Shaping a nanobody against a Synechococcus response regulator

The target was the signal receiver domain of a two-component system response regulator from an unclassified Synechococcus.

Target sequence: MSSALVAIVDDDPRIQELLGAELTDLDQPHCSYCSADALLTDINNSQPALIFLDVLMPGMGGMECLQHLRQQGFGGAVVMFSALNDAELQEQAKAAGANGWMLKAALFDNVEAVLNRYLPPA

Starting nanobody, numbered sequentially along the chain: QVQLQESGGGLVQPGGSLRLSCAASGSVSSIFAVGWYRQAPGKQRELVAAIYYVGYIVYADSVKGRFTISRDNAKNTVYLQMNSLKPEDTAVYYCTARLFGRREHYWGQGTQVTVSS

Here is the predicted structure of the unmutated complex.
């Protein structure tokens, strides 16, 4: 695994804990944000190479967050994740510059595959 | 090691209900998640539902609103309440467990659910 930072953005602390546990088990450096605003405020300091970005959050949602990230020139990978199996929303995310999309039901078993795809090899 | 024993399968009419049980034994304190997968003849196994150690629950889209997963920690047992059953729910249902620090699933032997008039 890369020494690059992975960010988790989700307002549900259980998701942060579950995904964090997977990343810790893989020895992957990571940090968590409970909102899009928290991520955007810290993005220039943390400079993550990969962001797991929840679509549905209170306040600024993940789609709006993605737009802000790309408008600010963030060049890292963004993988959206959602409880919704919505093909239109997937296409909108891709058009807005997301590198990937995952259902939450599939995410926790596929974390290593996502890291291998979007981070450089160890 | 964790051993998983499923029960509760059977034949039921469309619209009916069944409750599957999965009793876990062995290193149960190390369980990260318990879930249900199903496999119909000629099809790939698919996730049905899972419950994680923190109480977070996921469902496949095809069963949302009809199936409910729950856990009884005192009995180390996970249940799948299956309501409003349809013929397309016919499959062998497997209980699975994943342990902390391990990515392999432990599997039960499976229990047949058949929805047919």
């Amino acid at each position: 695994m890369s020494s690059a930072l992975v960010a988790i953005v989700d307002d549900d602390p259980r998701i942060q804990e579950l995904l964090g546990a997977e990343l810790t088990d893989l020895d992957q450096p990571h940090c968590s944000y409970c909102s899009a605003d928290a991520l955007l405020t810290d993005i220039n300091n943390s400079q993550p190479a990969l962001i797991f970005l929840d679509v549905l959050m209170p306040g600024m949602g993940g789609m709006e967050c993605l737009q802000h990230l790309r408008q600010q020139g963030f060049g890292g990978a963004v993988v959206m994740f959602s409880a919704l199996n919505d093909a239109e929303l997937q296409e909108q995310a891709k058009a807005a510059g997301a590198n990937g999309w995952m259902l939450k039901a599939a995410l926790f078993d596929n974390v290593e595959a996502v890291l291998n795809r979007y981070l450089p090899p160890a | 090691q964790v051993q998983l024993q499923e029960s509760g399968g059977g034949l039921v009419q469309p619209g009916g209900s069944l409750r599957l049980s999965c009793a876990a034994s062995g290193s149960v304190s190390s369980i990260f998640a318990v879930g249900w997968y199903r496999q119909a003849p000629g099809k790939q196994r698919e996730l049905v539902a899972a419950i994680y150690y923190v109480g977070y629950i996921v469902y496949a889209d095809s069963v949302k609103g009809r199936f409910t997963i729950s856990r009884d920690n005192a009995k180390n047992t996970v249940y799948l309440q299956m309501n409003s059953l349809k013929p397309e729910d016919t499959a062998v249902y497997y209980c699975t467990a994943r342990l902390f620090g391990r990515r392999e699933h432990y599997w039960g032997q499976g229990t047949q659910v058949t929805v047919s008039s």

All structures and binding effects here are computed estimates, and none has been checked by experiment.

The first candidate, p.Tyr53Phe + p.Arg103Tyr, was predicted to bind far worse than the starting design, our baseline. In CDR2, Tyr53 had hydrogen-bonded to target Glu17, while Arg103 in CDR3 had only grazed target Asp25, Leu26 and Glu112. The candidate had no reliable docked position. Removing a hydroxyl and a positive charge beside acidic residues could both have hurt.

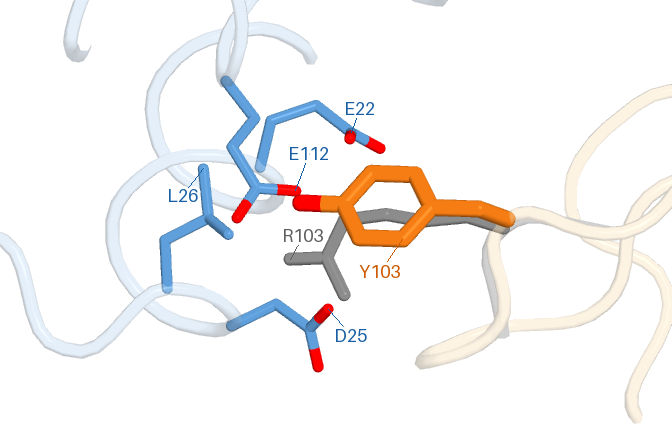
The p.Arg103Tyr swap laid onto the baseline pose near target Glu22, Asp25, Leu26 and Glu112, with the old side chain gray, the new one orange and target residues blue. In every panel, a dashed line is a polar contact in that particular model; the discussion ignores those that don't recur across predictions.

With p.Val54Thr + p.Phe100Arg, the nanobody was predicted to bind better. Thr54 kept valine's contacts with target Arg14, Glu17 and Leu18. In CDR3, Phe100 had lacked a steady partner, whereas Arg100 lay against target Ala21 and formed a salt bridge with Asp25. That charge pairing plausibly helped, though neither swap was tried alone, and binder Arg98 lost its bridge to target Asp109. This became the baseline.

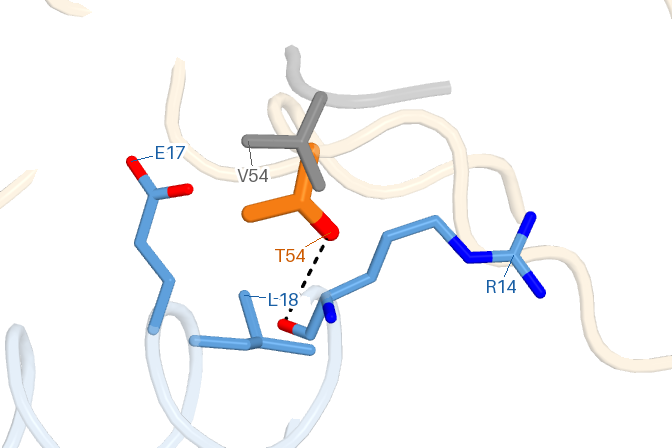
The p.Val54Thr swap beside target Arg14, Glu17 and Leu18.

Next came p.Tyr52Ser + p.Ala97Met, predicted to bind far worse. Tyr52 in CDR2 had rested on target Leu18, Leu107 and Phe108 and hydrogen-bonded to the nearby backbone, while Ala97 in CDR3 had just brushed Phe108. No convincing complex emerged. Serine probably left that hydrophobic patch uncovered, and methionine may have added crowding.

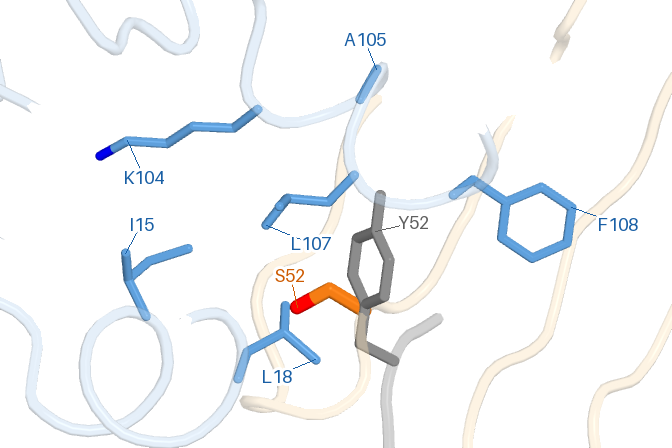
The p.Tyr52Ser swap laid onto the baseline pose near target Leu18, Leu107 and Phe108.

The candidate p.Val34Ser + p.Tyr52Phe + p.Val58Asp was predicted to bind better and took over as baseline. Phe52 gave up tyrosine's hydrogen bonds but still covered target Leu18, Leu107 and Phe108, suggesting that the ring mattered more than the hydroxyl. Ser34 in CDR1 remained marginal to target Phe108, and Asp58 in CDR2 touched target Ala105 more lightly than valine had. Binder Arg98 gained contact with target Asp109, but these changes did not clearly explain the improvement.

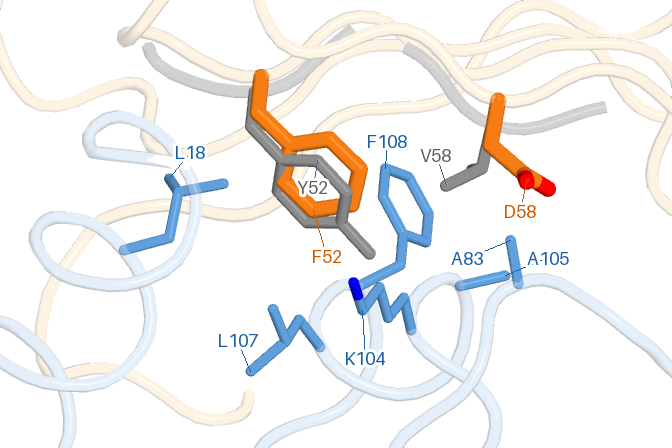
The p.Tyr52Phe and p.Val58Asp swaps near target Leu18, Ala83, Ala105, Leu107 and Phe108.

For p.Phe52Ile + p.Thr96Val, the prediction was far worse binding. Both original residues had leaned on target Phe108, Thr96 doing so from the base of CDR3, and the candidate could not be placed with confidence. Isoleucine is hydrophobic but may not replace a broad, flat ring, while valine removed threonine's hydroxyl. The baseline stayed.

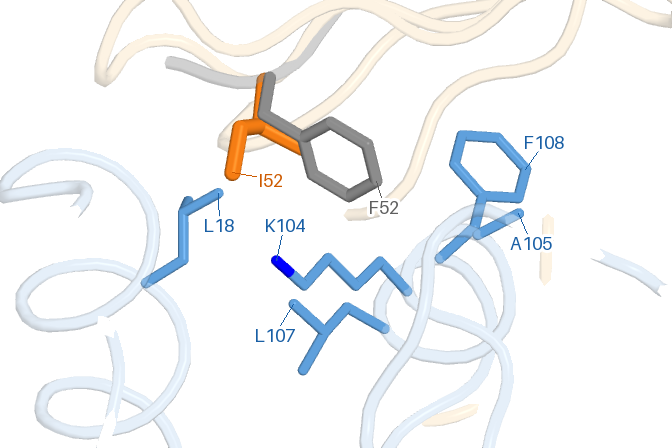
The p.Phe52Ile swap laid onto the baseline pose near target Leu18, Leu107 and Phe108.

The CDR3 pair p.Gly101Gln + p.Arg103Tyr was predicted to bind far worse. The backbone hydrogen bond from Gly101 to target Asp25 gave way to simple side-chain contact. Arg103, which by now formed a salt bridge with target Glu112, became a tyrosine resting on Asp109. Losing both polar links on this acidic surface was a likely cause.

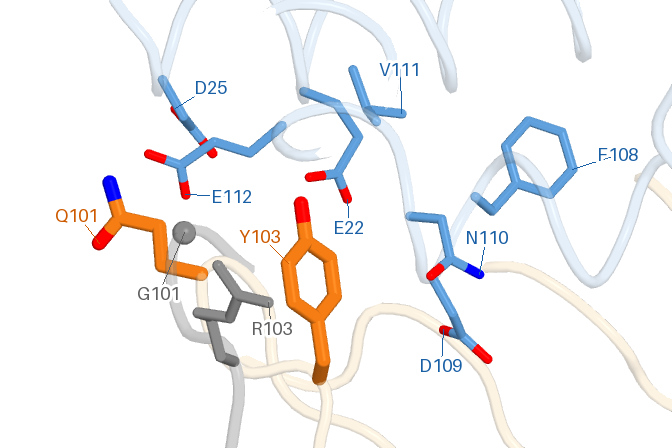
The p.Gly101Gln and p.Arg103Tyr swaps near target Asp25, Asp109 and Glu112.

A candidate carrying p.Gly55Asp + p.His105Phe was predicted to bind worse and was set aside. In CDR2, Asp55 made a backbone hydrogen bond to target Arg14, which glycine had scarcely reached. In CDR3, Phe105 still touched target Phe108 but lost histidine's hydrogen bond to that residue's backbone, along with the contact to Asp109. Phenylalanine's ring has no hydrogen-bond donor, which may have been the cost.

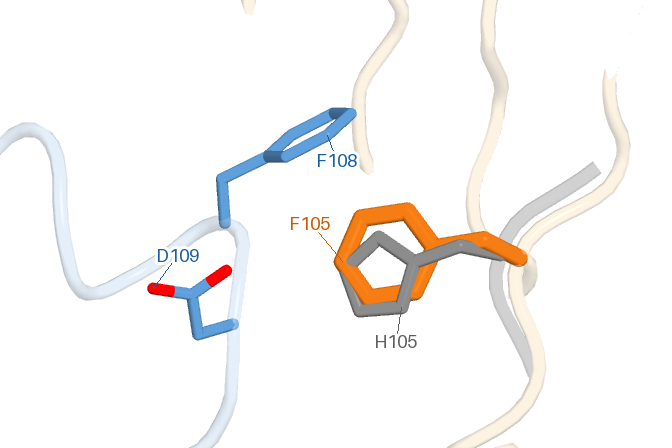
The p.His105Phe swap beside target Phe108 and Asp109.

The swaps p.Ala50Trp + p.Arg98Thr were predicted to make binding far worse, leaving no dependable pose. Ala50 in CDR2 had sat against target Phe108, perhaps with no room for tryptophan. Arg98 in CDR3 had formed a salt bridge with target Glu22 and hydrogen bonds to the backbone of Leu107, Phe108 and Asp109. A short, neutral threonine could hardly span that network.

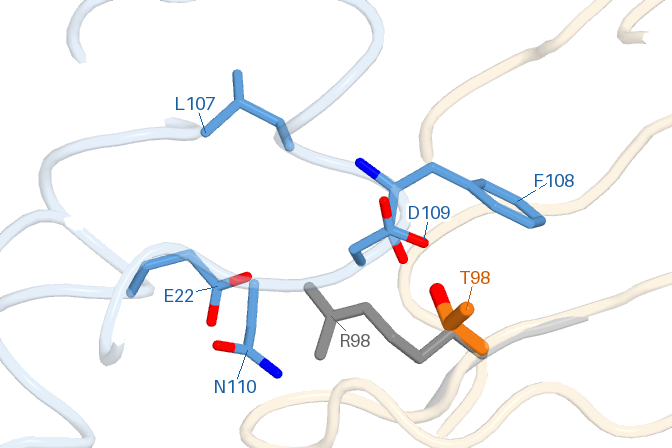
The p.Arg98Thr swap laid onto the baseline pose near target Glu22 and Leu107 through Asn110.

Then p.Ala33Gly + p.Gly55Asp was predicted to bind better, giving a new baseline. Gly33 in CDR1 kept only a faint contact with target Phe108, where alanine had packed, and Asp55 again made its backbone hydrogen bond to target Arg14. Since Asp55 had now appeared in both a loss and a gain, the earlier loss more likely came from replacing His105. Which swap drove this gain remained unclear.

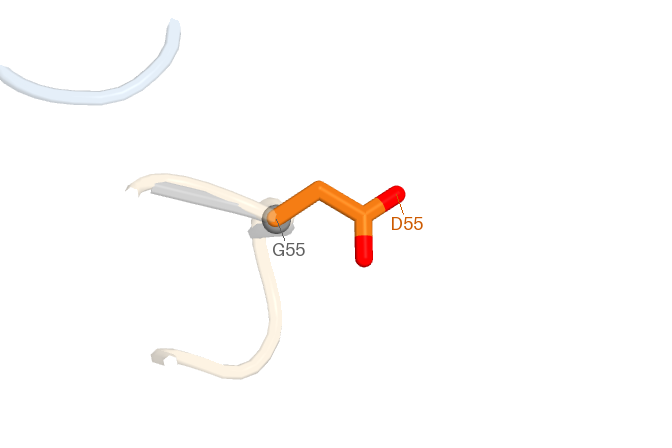
The p.Gly55Asp swap, with no target residue close enough to be drawn.

Against that baseline, p.Arg98His + p.His105Val was predicted to bind far worse. His98 still touched target Phe108, but arginine's salt bridge to Glu22 and its hydrogen bonds to the target backbone vanished. Val105 held no steady contact, and binder Tyr37 and Thr96 also slipped off target Phe108, although Ala50 gained contact. The polar links seemed to help seat the surrounding residues.

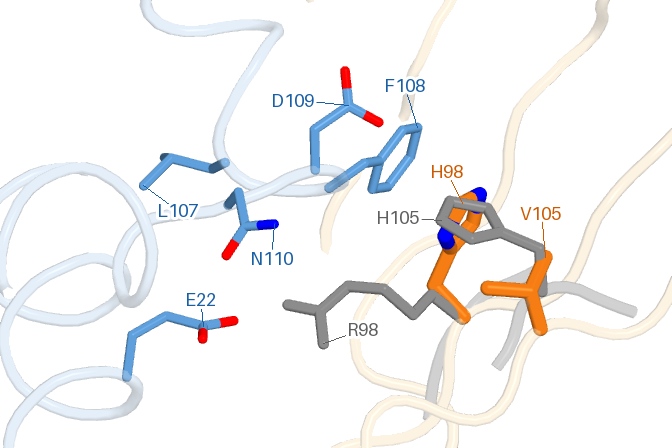
The p.Arg98His and p.His105Val swaps near target Glu22, Leu107 and Phe108.

Binding was predicted to be far worse with p.Phe32Gln + p.Phe52Tyr, and no trustworthy complex formed. Phe32 in CDR1 had covered target Leu18, Glu22 and Leu107, sharing both leucines with Phe52. Tyrosine at position 52 had been accommodated in earlier baselines, so suspicion fell mainly on putting a polar glutamine over those leucines.

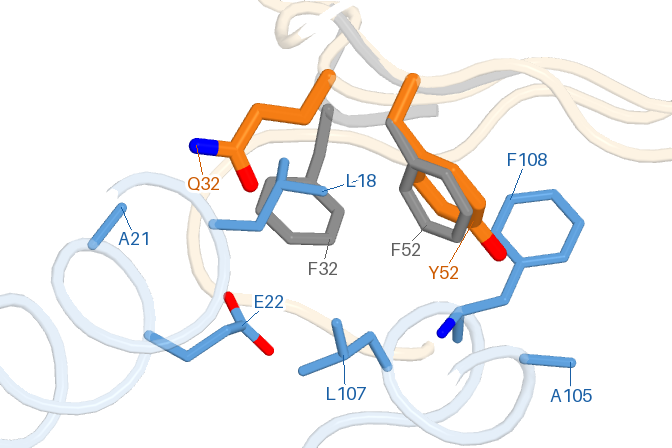
The p.Phe32Gln and p.Phe52Tyr swaps laid onto the baseline pose near target Leu18, Glu22, Leu107 and Phe108.

The combination p.Phe32Glu + p.Arg100Ala + p.Gly101Arg was predicted to bind far worse. Its docking was uncertain, but each swap suggested a problem. Glu32 would bring negative charge toward target Glu22 and the leucines, Ala100 could not form a salt bridge with target Asp25, and Arg101 might disturb the loop shape that had let glycine's backbone reach Asp25.

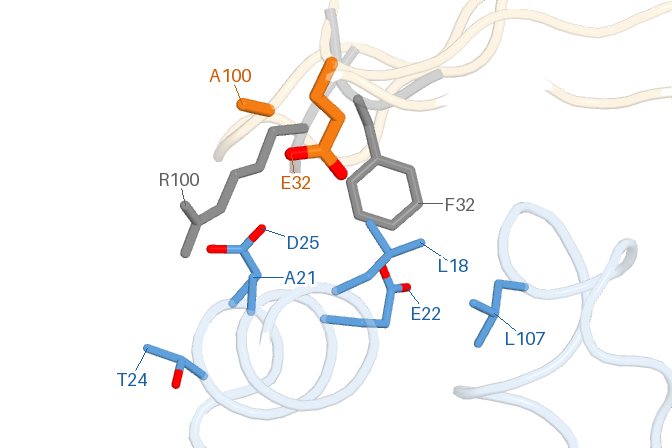
The p.Phe32Glu and p.Arg100Ala swaps near target Leu18, Glu22, Asp25 and Leu107.

In CDR1, p.Gly33Leu + p.Ser34Thr was predicted to bind worse. Both positions lost their light touch on target Phe108, and framework residues Tyr37 and Leu47 also left it. Binder Phe52 lost target Leu107. New contacts from binder Phe32 to target Phe108 and from Arg98 to target Asp109 apparently did not compensate. The added bulk may have shifted the fit, and the baseline stood.

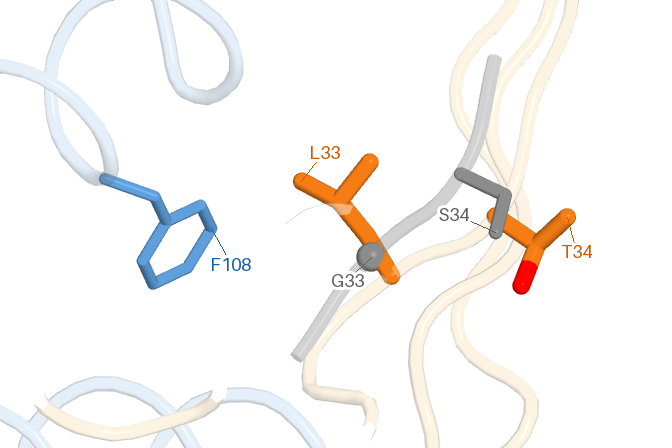
The p.Gly33Leu and p.Ser34Thr swaps near target Phe108.

The candidate p.Tyr56Trp + p.Arg102Glu was predicted to bind better and was carried forward. In CDR2, Trp56 retained tyrosine's contacts with target Arg14, Ile15, Leu18 and Lys104 and extended to Ala105. Position 102 in CDR3 only skimmed target Asn110 with either charge. The larger ring was therefore the likelier contributor, though it was not isolated. Binder Ala50 gained contact with target Phe108, while Asp55 lost its hydrogen bond to target Arg14.

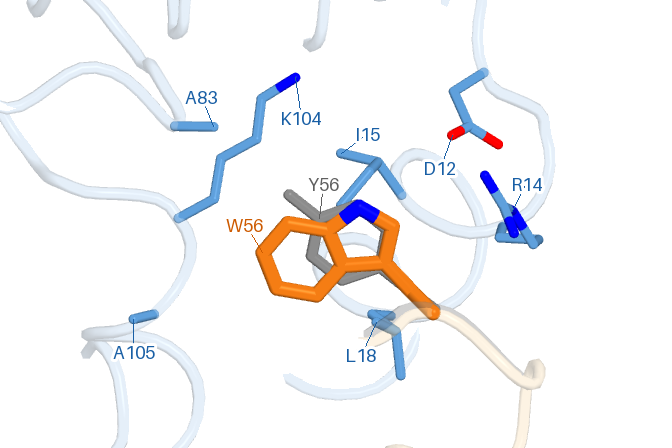
The p.Tyr56Trp swap among target Arg14, Ile15, Leu18, Lys104 and Ala105.

With p.Arg98Asp + p.Arg100Lys, the nanobody was predicted to bind far worse and found no credible pose. The arginines had formed salt bridges with target Glu22 and Asp25, respectively, and both had hydrogen-bonded to the target backbone. Lys100 preserved the charge, but Asp98 reversed it opposite Glu22, making repulsion there the more obvious suspect.

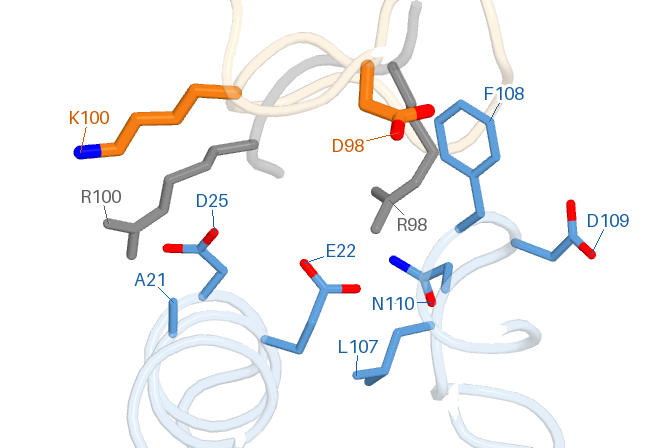
The p.Arg98Asp and p.Arg100Lys swaps laid onto the baseline pose near target Glu22, Asp25 and Phe108.

For p.Thr54Arg + p.His105Leu, far worse binding was predicted, with no well-defined complex. Thr54 had nestled against target Arg14, Glu17 and Leu18, hydrogen-bonding to the Arg14 backbone, and a long, positive side chain might clash there. Leu105 could not supply histidine's hydrogen bond to the backbone of target Phe108.

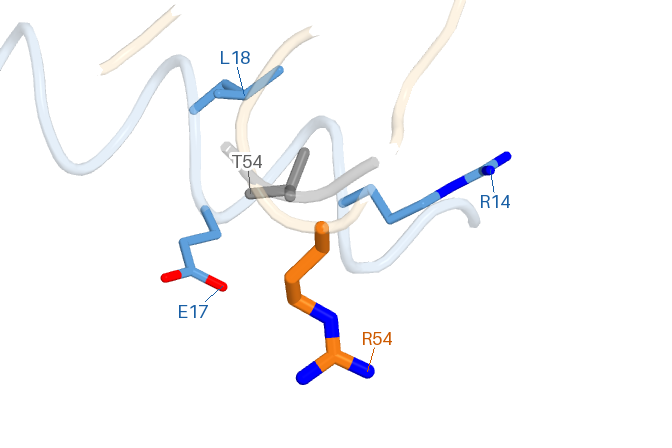
The p.Thr54Arg swap laid onto the baseline pose beside target Arg14, Glu17 and Leu18.

The best design overall thus carried p.Ala33Gly + p.Val34Ser + p.Tyr52Phe + p.Val54Thr + p.Gly55Asp + p.Tyr56Trp + p.Val58Asp + p.Phe100Arg + p.Arg102Glu. It was predicted to bind far better than the start, with a confidently modeled interface.

Final sequence: QVQLQESGGGLVQPGGSLRLSCAASGSVSSIFGSGWYRQAPGKQRELVAAIFYTDWIDYADSVKGRFTISRDNAKNTVYLQMNSLKPEDTAVYYCTARLRGEREHYWGQGTQVTVSS

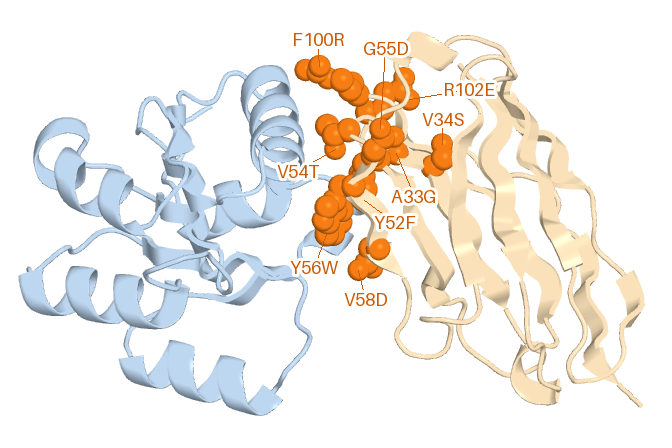
The final complex, with the target pale blue, the nanobody pale orange and side chains that differ from the start as orange spheres.

For this target, the predictions favored aromatic cover over a hydrophobic center: binder Phe32 and Phe52 on target Leu18 and Leu107, and Trp56 on target Ile15, Leu18 and Ala105. Target Phe108 was surrounded by binder Tyr37, Leu47, Ala50, Phe52 and Thr96. Around that center, they favored binder arginines at 98, 100 and 103, facing target Glu22, Asp25 and Glu112. They also favored hydrogen bonds from binder Tyr53, Thr54, Gly101 and His105 to target Glu17, Arg14, Asp25 and Phe108, respectively.

Because swaps always came in groups, each preference remains an inference. The predictions argued against polar residues at binder position 32, losing the ring at 52, replacing Arg98, putting purely hydrophobic residues at 105, and adding bulk at 33, 50, 54 or 101.